# Recognition of a MaoC-like domain by a helical minibinder

The target, a MaoC-like domain-containing protein from Pseudomonadota: MDDILYFEDIEIGDSFAFGPLTLSREETIAFAAEFDPQPFHLSDEAAATTHFRTISASGWHTTALFMKMFVAEMRKQPGRQAASLGAMGVDELRWLRPVRPGDTLRGTNEVIDKKISQSRPEMGIVRNKVTLYNQKDEPVLTMCPIAMWRTRPA

The starting binder, 66 residues long: SSALEQLQEMIEFNLEEAGIPPDSPNAKKFFKEAEEFVKSGKAKDPEKKFFIMMFTAARISAIFNS

Backbone model:
């Protein structure tokens, strides 16, 4: 029933929601220890003397949590993403509000642009607008991920 | 095929955007790092894979802007 999604099947304006996901303290510390080990991401004591006041997640971590929630959503239609080559980068990333252990995130993804790759016409580039929200429906992050997709085989 | 192919495509895309030759020492370093990340098993975690994609893309852009 659900065939592989190719570049031609993706339409500007396509939108879906993902999440929720509750961030744990242990996950916050583990990610930061490996990838962004600033003291205010590692303990409340260190954060207390900063503008964060209490431990907060790395902005990079909250950005990556988008993908965790996205993948969980896509697994509801297994195999449909087979023509995706994944994300090539993100544009316009903004961290709007701190995210802390115990926060529950959700978000939305909307396709805002699509074009054939000029150097690889068997591939297309899809730009998306992503917004993440916390449990109070406050935006915590916006960004525009850039994804690459195969065109339909001839 | 999988995580490695996706990271390689991401690196190639960003090198092209930045005008960095794919056989340059910087380019070889990025491809090597992607191989090591995949061999570590961390690429099975979509959260970590997405972070490495973003981080690598930012580093390539920094060379372009430096």

The site has two adjoining parts. The binder's first helix lies against target strands and loops that present Leu85, Met88 and Arg120. Its third helix covers a largely helical surface, including the target's aromatic cluster of Phe31, Phe35 and Trp60 and a nonpolar patch around Phe66 and Met67. Target Glu34 and Lys68 supply charged partners.

All structures here, and all gains and losses in affinity, are computed estimates rather than measurements. Each step makes a pair of swaps in the current lead, the best design so far, which at first is the starting binder.

## The third helix and its partners on the first

In the first step, binder Phe13 to Asp and Met54 to Trp give a much poorer predicted binder. In the current lead, Phe13 rests against target Met88, Ile125 and Met148, while Met54 fits among target Trp60, Thr63 and Val90. Aspartate would put charge on a nonpolar patch, and tryptophan may be too bulky. The variant has no reliable modelled pose, so both explanations are inferences.

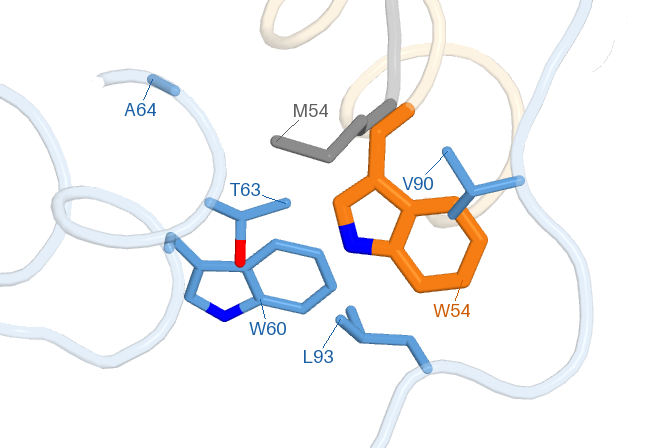
Binder Met54 to Trp overlaid on the earlier pose, with the old side chain gray, the new one orange, and target residues including Trp60, Thr63 and Val90 blue. Each close-up shows one of several predicted models, with close polar atoms joined by dashes; a bond that most other predictions lack is treated as absent in the text.

With binder Met10 to Tyr accompanying Met54 to Trp, predicted affinity is again far lower. Met10 ordinarily touches target Met88, and both swaps replace a flexible chain with a rigid ring system. The new contacts cannot be assigned. Suspicion falls on the recurring Trp54, although it is never tested alone.

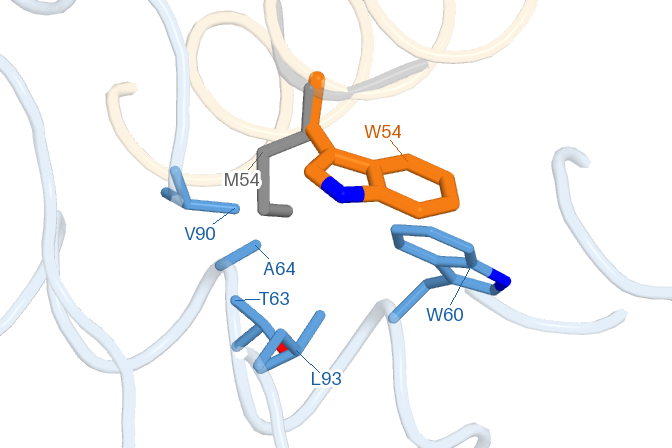
Binder Met54 to Trp, superimposed on the earlier pose among target Trp60, Thr63 and Val90.

Binder Glu47 to Tyr with Met53 to Val is predicted to be deleterious. Glu47 lies against target Ala64 and forms a salt bridge with Lys68, which neutral tyrosine cannot reproduce. Met53 runs along target Ala87, Met88 and Gly89, a stretch that the shorter valine may not reach. How the variant sits is uncertain.

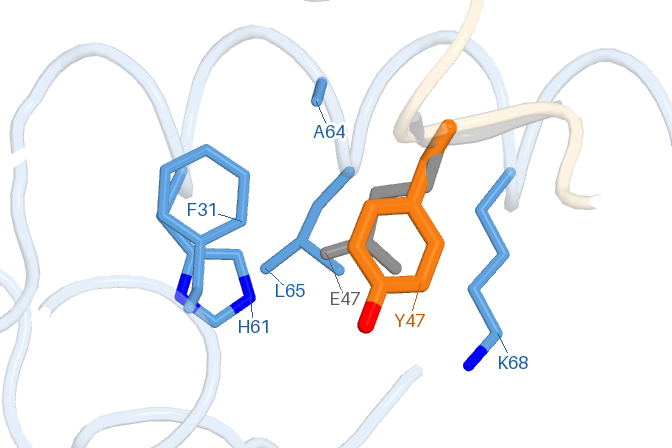
Binder Glu47 to Tyr beside target His61, Ala64 and Lys68.

Next come binder Glu16 to Lys and Glu47 to Phe, and predicted affinity decreases sharply. No dependable complex emerges. Phenylalanine removes the charge that pairs with target Lys68, while lysine reverses the charge of a side chain that hydrogen-bonds to target Ser119. Either could contribute.

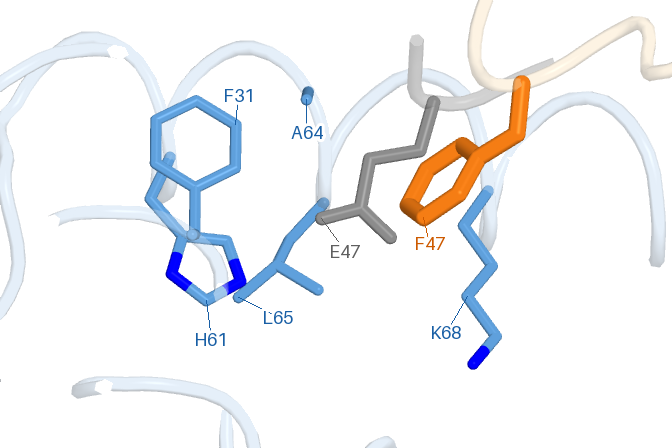
Binder Glu47 to Phe with target Ala64, Leu65 and Lys68.

Binder Glu16 to Asp and Phe51 to Arg are together expected to hurt badly. Phe51 nestles among target Phe31, Phe35 and Trp60, where arginine would probably pay a high price for shedding water. Aspartate may also fall short of target Ser119, though the variant cannot be placed well enough to tell.

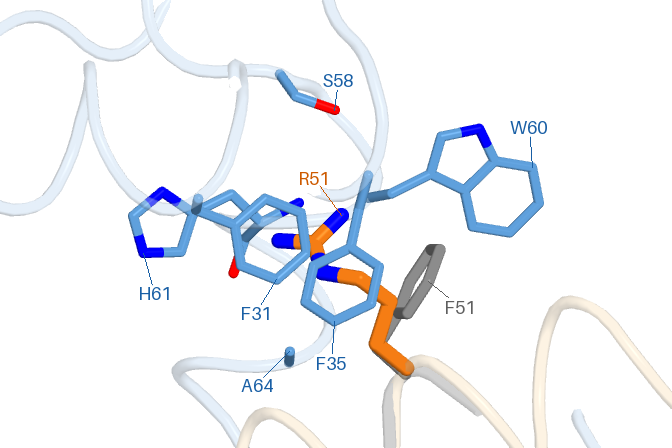
Binder Phe51 to Arg, overlaid on the earlier pose near target Phe31, Phe35 and Trp60.

Combining binder Glu16 to Tyr with Glu47 to Tyr makes a far poorer predicted binder. Its position is unresolved, but the acidic partners of target Ser119 and Lys68 are both gone. Every pair with an aromatic residue at binder position 47 has fared worse, suggesting that a ring is a poor substitute for the salt bridge.

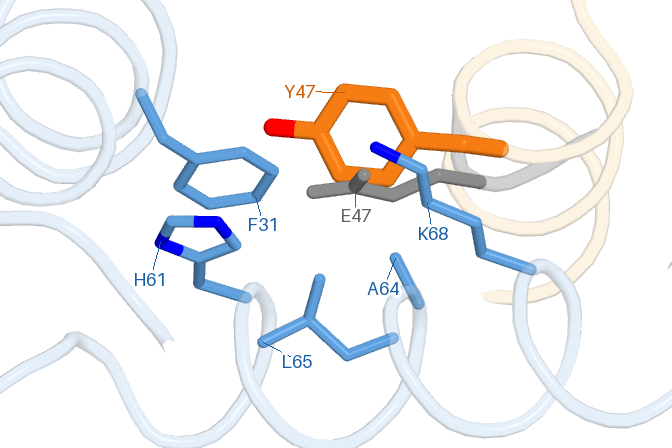
Binder Glu47 to Tyr amid target His61, Leu65 and Lys68.

For binder Phe13 to Tyr and Pro46 to Phe, predicted affinity is much lower. Tyrosine adds a hydroxyl that may find no partner among target Met88, Ile125 and Met148. Phenylalanine demands more room than the compact proline that meets target Val71. Without a trustworthy pose, neither cause can be singled out.

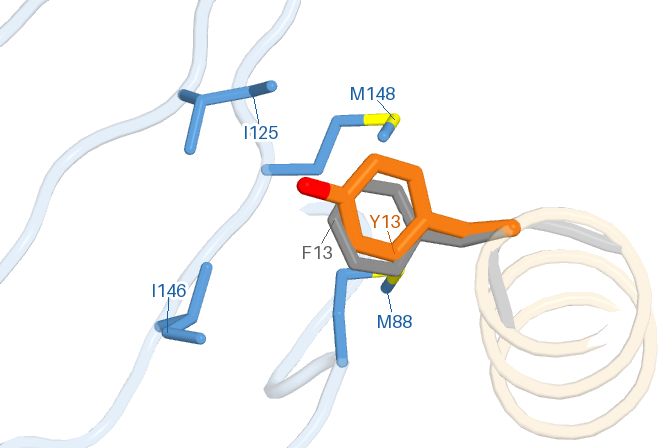
Binder Phe13 to Tyr, set on the earlier pose against target Met88, Ile125 and Met148.

Binder Pro46 to Leu with Glu47 to Phe is predicted to be strongly deleterious. The new arrangement is undetermined. Replacing proline could alter the third helix's local shape beside target Val71, and phenylalanine again forfeits the ion pair with target Lys68. The starting binder remains the current lead.

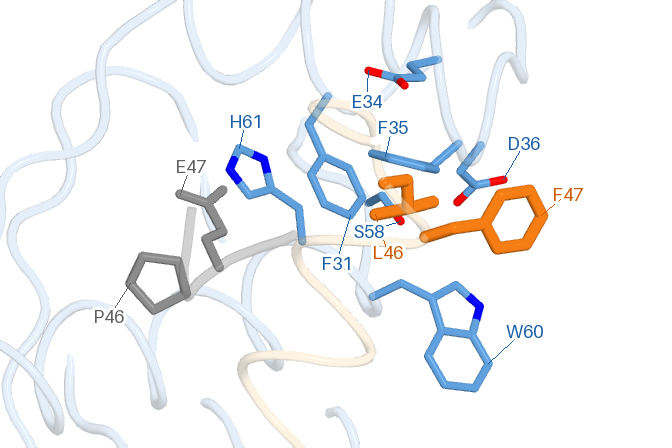
Binder Pro46 to Leu and Glu47 to Phe on the earlier pose, with target Phe31, Glu34, Phe35, Trp60 and His61.

## Around the target's Leu85 loop and Phe66

With binder Glu9 to Asn and Phe50 to Tyr, predicted affinity increases greatly. Position 9 exchanges a salt bridge with target Arg120 for a hydrogen bond to the backbone of target Leu85, a role suited to asparagine's small amide. Binder Glu12 takes over the pairing with Arg120. Tyr50 retains the ring's contacts with target Thr63, Phe66, Met67 and Ala87, but leaves Met143.

Elsewhere, binder Gln6 gains target Gly86. Binder Met54 shifts from target Trp60 and Thr63 toward Gly89, which binder Met53 releases. Adding a backbone bond while keeping Arg120 paired plausibly helps, but the swaps cannot be credited separately. Both enter the current lead.

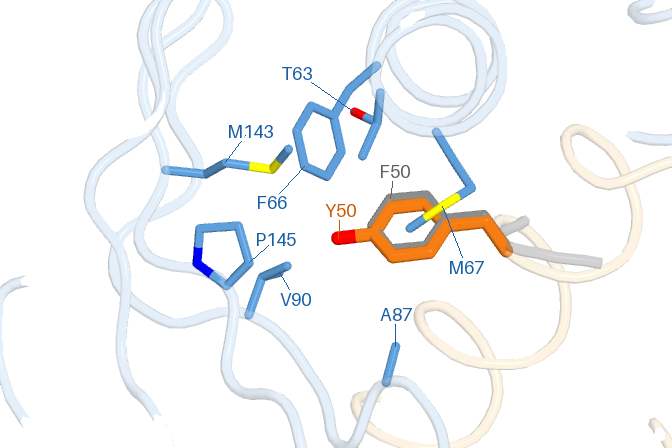
Binder Phe50 to Tyr among target Thr63, Phe66, Met67, Ala87 and Met143.

The following step pairs binder Asn9 to Glu with Phe55 to Lys, and predicted affinity decreases. Glu9 reclaims target Arg120 at the expense of binder Glu12. The bond to target Leu85 disappears, as does binder Gln6's contact with target Gly86. Lys55 only grazes target Trp60, against which phenylalanine rested. Added contact between binder Glu47 and target Lys68 evidently does not compensate, and neither swap is kept.

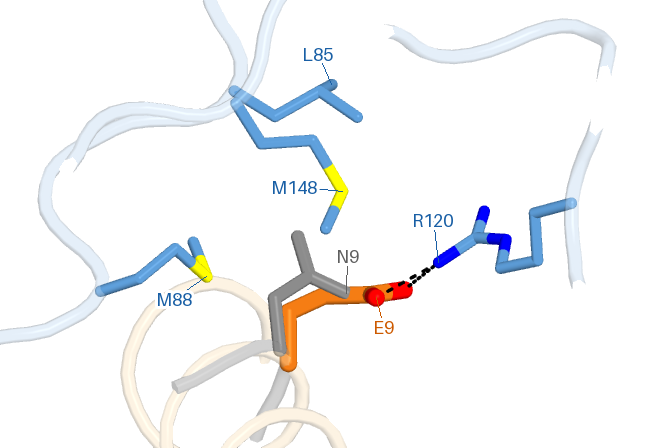
Binder Asn9 to Glu near target Leu85, Met88 and Arg120.

Binder Lys42 to Ser and Tyr50 to Asp yield a much poorer predicted binder, with no well-defined placement. Serine cannot maintain the salt bridge to target Glu34. Aspartate would replace a broad ring with a small charged group beside target Phe66 and Met67, probably a costly exchange on so nonpolar a surface.

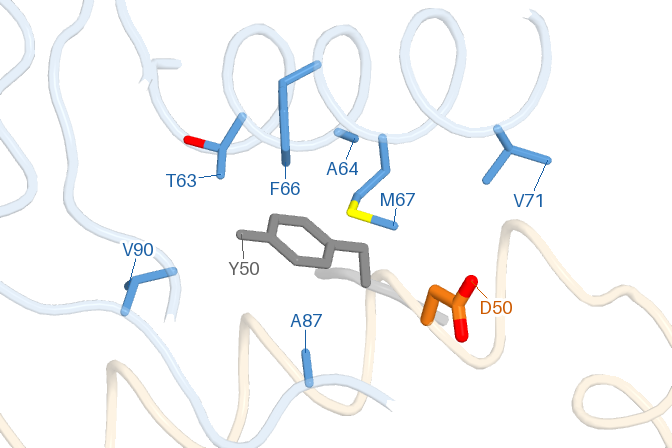
Binder Tyr50 to Asp with target Thr63, Phe66, Met67 and Ala87.

Binder Gln6 to Asn plus Phe55 to Asp is expected to hurt severely. Gln6 lies along target Leu85 and Gly86, which a shorter amide may struggle to reach, and aspartate offers target Trp60 little nonpolar surface. These readings rest on the current lead's contacts, since the variant's are uncertain.

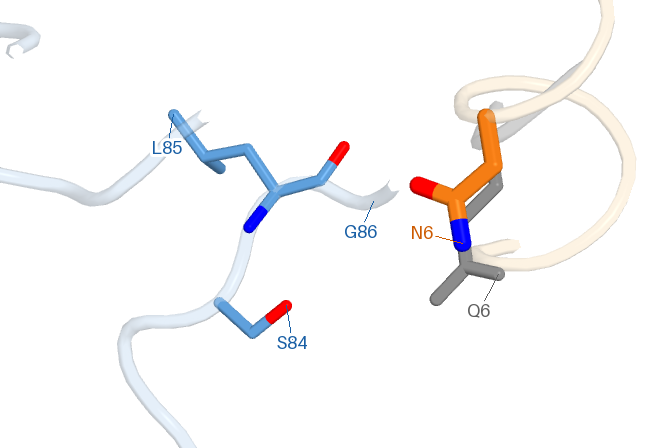
Binder Gln6 to Asn alongside target Ser84, Leu85 and Gly86.

After binder Ser1 to Tyr and Phe51 to Asn, predicted affinity is far lower, and the pose is unreliable. Ser1 merely brushes target Ser84 and Leu85, whereas Phe51 engages the target's aromatic cluster. Loss of that ring is the likelier cause, consistent with the earlier arginine variant, although a bulky first residue could also interfere.

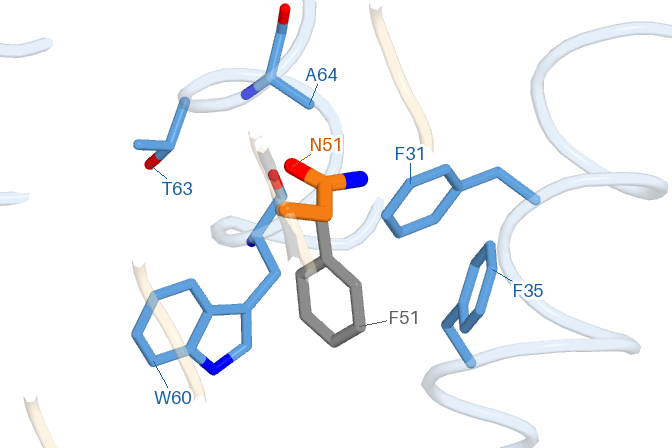
Binder Phe51 to Asn, superimposed on the earlier pose by target Phe31, Phe35 and Trp60.

## The aromatic cluster and the periphery

Binder Asn26 to Glu with Phe55 to Met is predicted to be beneficial, and both swaps join the current lead. Position 26, in the second helix, has no lasting target contact before or after. Met55 lies against target Trp60, as phenylalanine did.

Binder Tyr50 gains target Val90, and binder Met53 gains target Met88 and Gly89. Meanwhile, binder Met54 leaves Gly89 and binder Glu47 loses a hydrogen bond to target His61. Flexible methionine may let the helix settle differently, but an indirect effect of Glu26 is also possible.

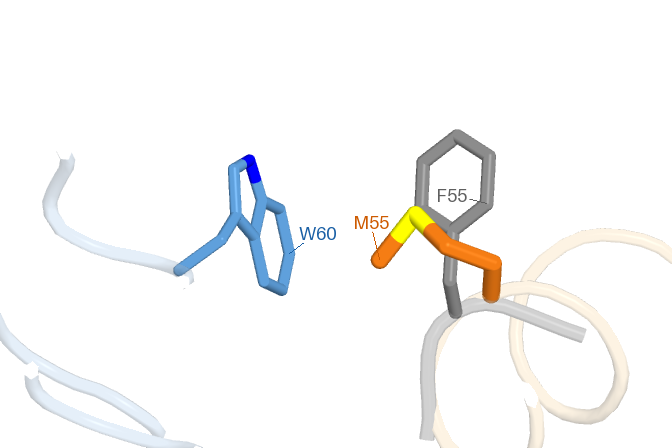
Binder Phe55 to Met next to target Trp60.

With binder Glu47 to Ser and Tyr50 to Phe, predicted affinity is lower. Ser47 still touches target Ala64 and hydrogen-bonds to its backbone, but gives up target Leu65 and the Lys68 salt bridge. Phe50 keeps the tyrosine's neighbours and adds target Met143. The contacts therefore point toward position 47, without excluding a role for the missing tyrosine hydroxyl.

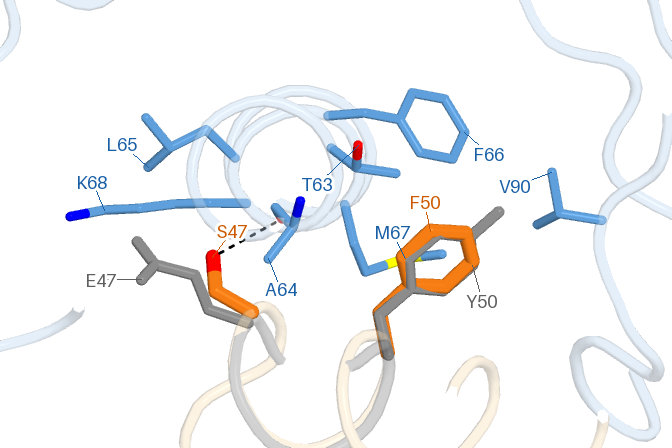
Binder Glu47 to Ser and Tyr50 to Phe with target Ala64, Leu65, Phe66, Met67 and Lys68.

Binder Glu16 to Asp and Phe64 to Pro produce a better predicted binder, which becomes the current lead. Asp16 loses the hydrogen bond to target Ser119 and finds no steady replacement. Neither residue at binder position 64, in a loop, makes persistent target contact.

Elsewhere, binder Asn9 reaches target Met88 as binder Met53 leaves it, and binder Glu47 recovers its bond to target His61. Contacts at the swapped positions do not explain the gain. Tolerance of Asp16 here does suggest that Arg51 was the main liability in their earlier pairing.

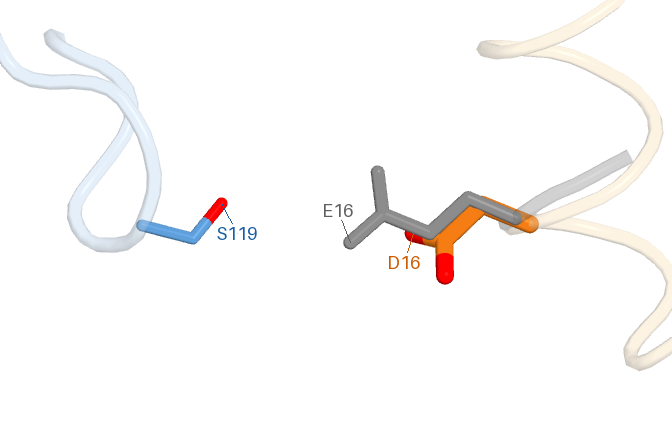
Binder Glu16 to Asp, shown with target Ser119.

On swapping binder Phe51 to Val and Met53 to Leu, predicted affinity decreases steeply. Val51 still touches target Phe31 and Phe35 but misses Trp60, while Leu53 keeps target Ala87 but misses Gly89. Binder Gln6 also loses target Leu85, and binder Glu47 loses target His61 and Leu65. Both replacements are nonpolar, so reach and shape appear to matter as well.

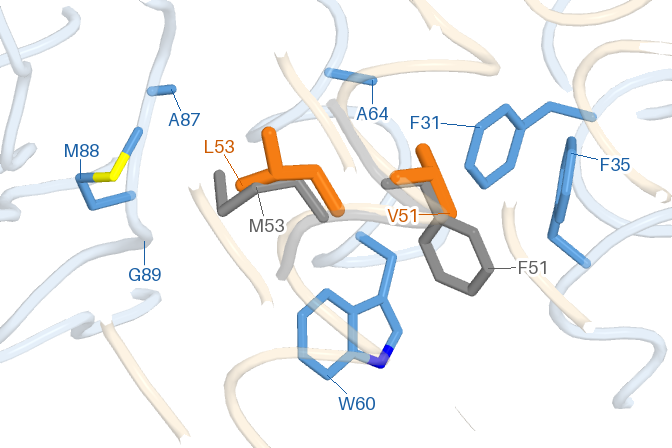
Binder Phe51 to Val and Met53 to Leu among target Phe31, Phe35, Trp60, Ala87 and Gly89.

## What the site wants from a binder

The best design overall carries Glu9 to Asn, Glu16 to Asp, Asn26 to Glu, Phe50 to Tyr, Phe55 to Met and Phe64 to Pro. Its predicted affinity is far higher than the starting binder's, and its interface is modelled with confidence.

Its sequence: SSALEQLQNMIEFNLDEAGIPPDSPEAKKFFKEAEEFVKSGKAKDPEKKYFIMMMTAARISAIPNS

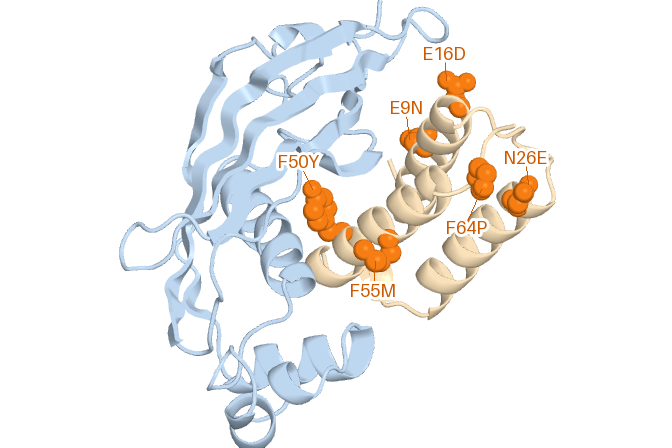
The whole final complex, with the target pale blue, the binder pale orange and side chains that differ from the start as orange spheres.

On the binder's third helix, the predictions favor aromatic rings beside flexible nonpolar chains. Tyr50 covers target Phe66 and Met67, Phe51 spans the aromatic cluster, Met53 follows target Ala87 and Gly89, and Met54 and Met55 meet target Trp60. Complementary charges flank this core, with binder Glu47 facing target Lys68 and binder Lys42 and Lys48 facing target Glu34.

On the first helix, they favor nonpolar Met10 and Phe13 around target Met88, the amides of Asn9 and Asn14 bonded to the target backbone, and Glu12 paired with target Arg120.

Because the swaps come in pairs, rules for single positions remain provisional. The predictions chiefly discourage removing the acid at binder position 47, losing the ring at 51, placing charge at 13, 50 or 55, and adding bulk at 46 or 54.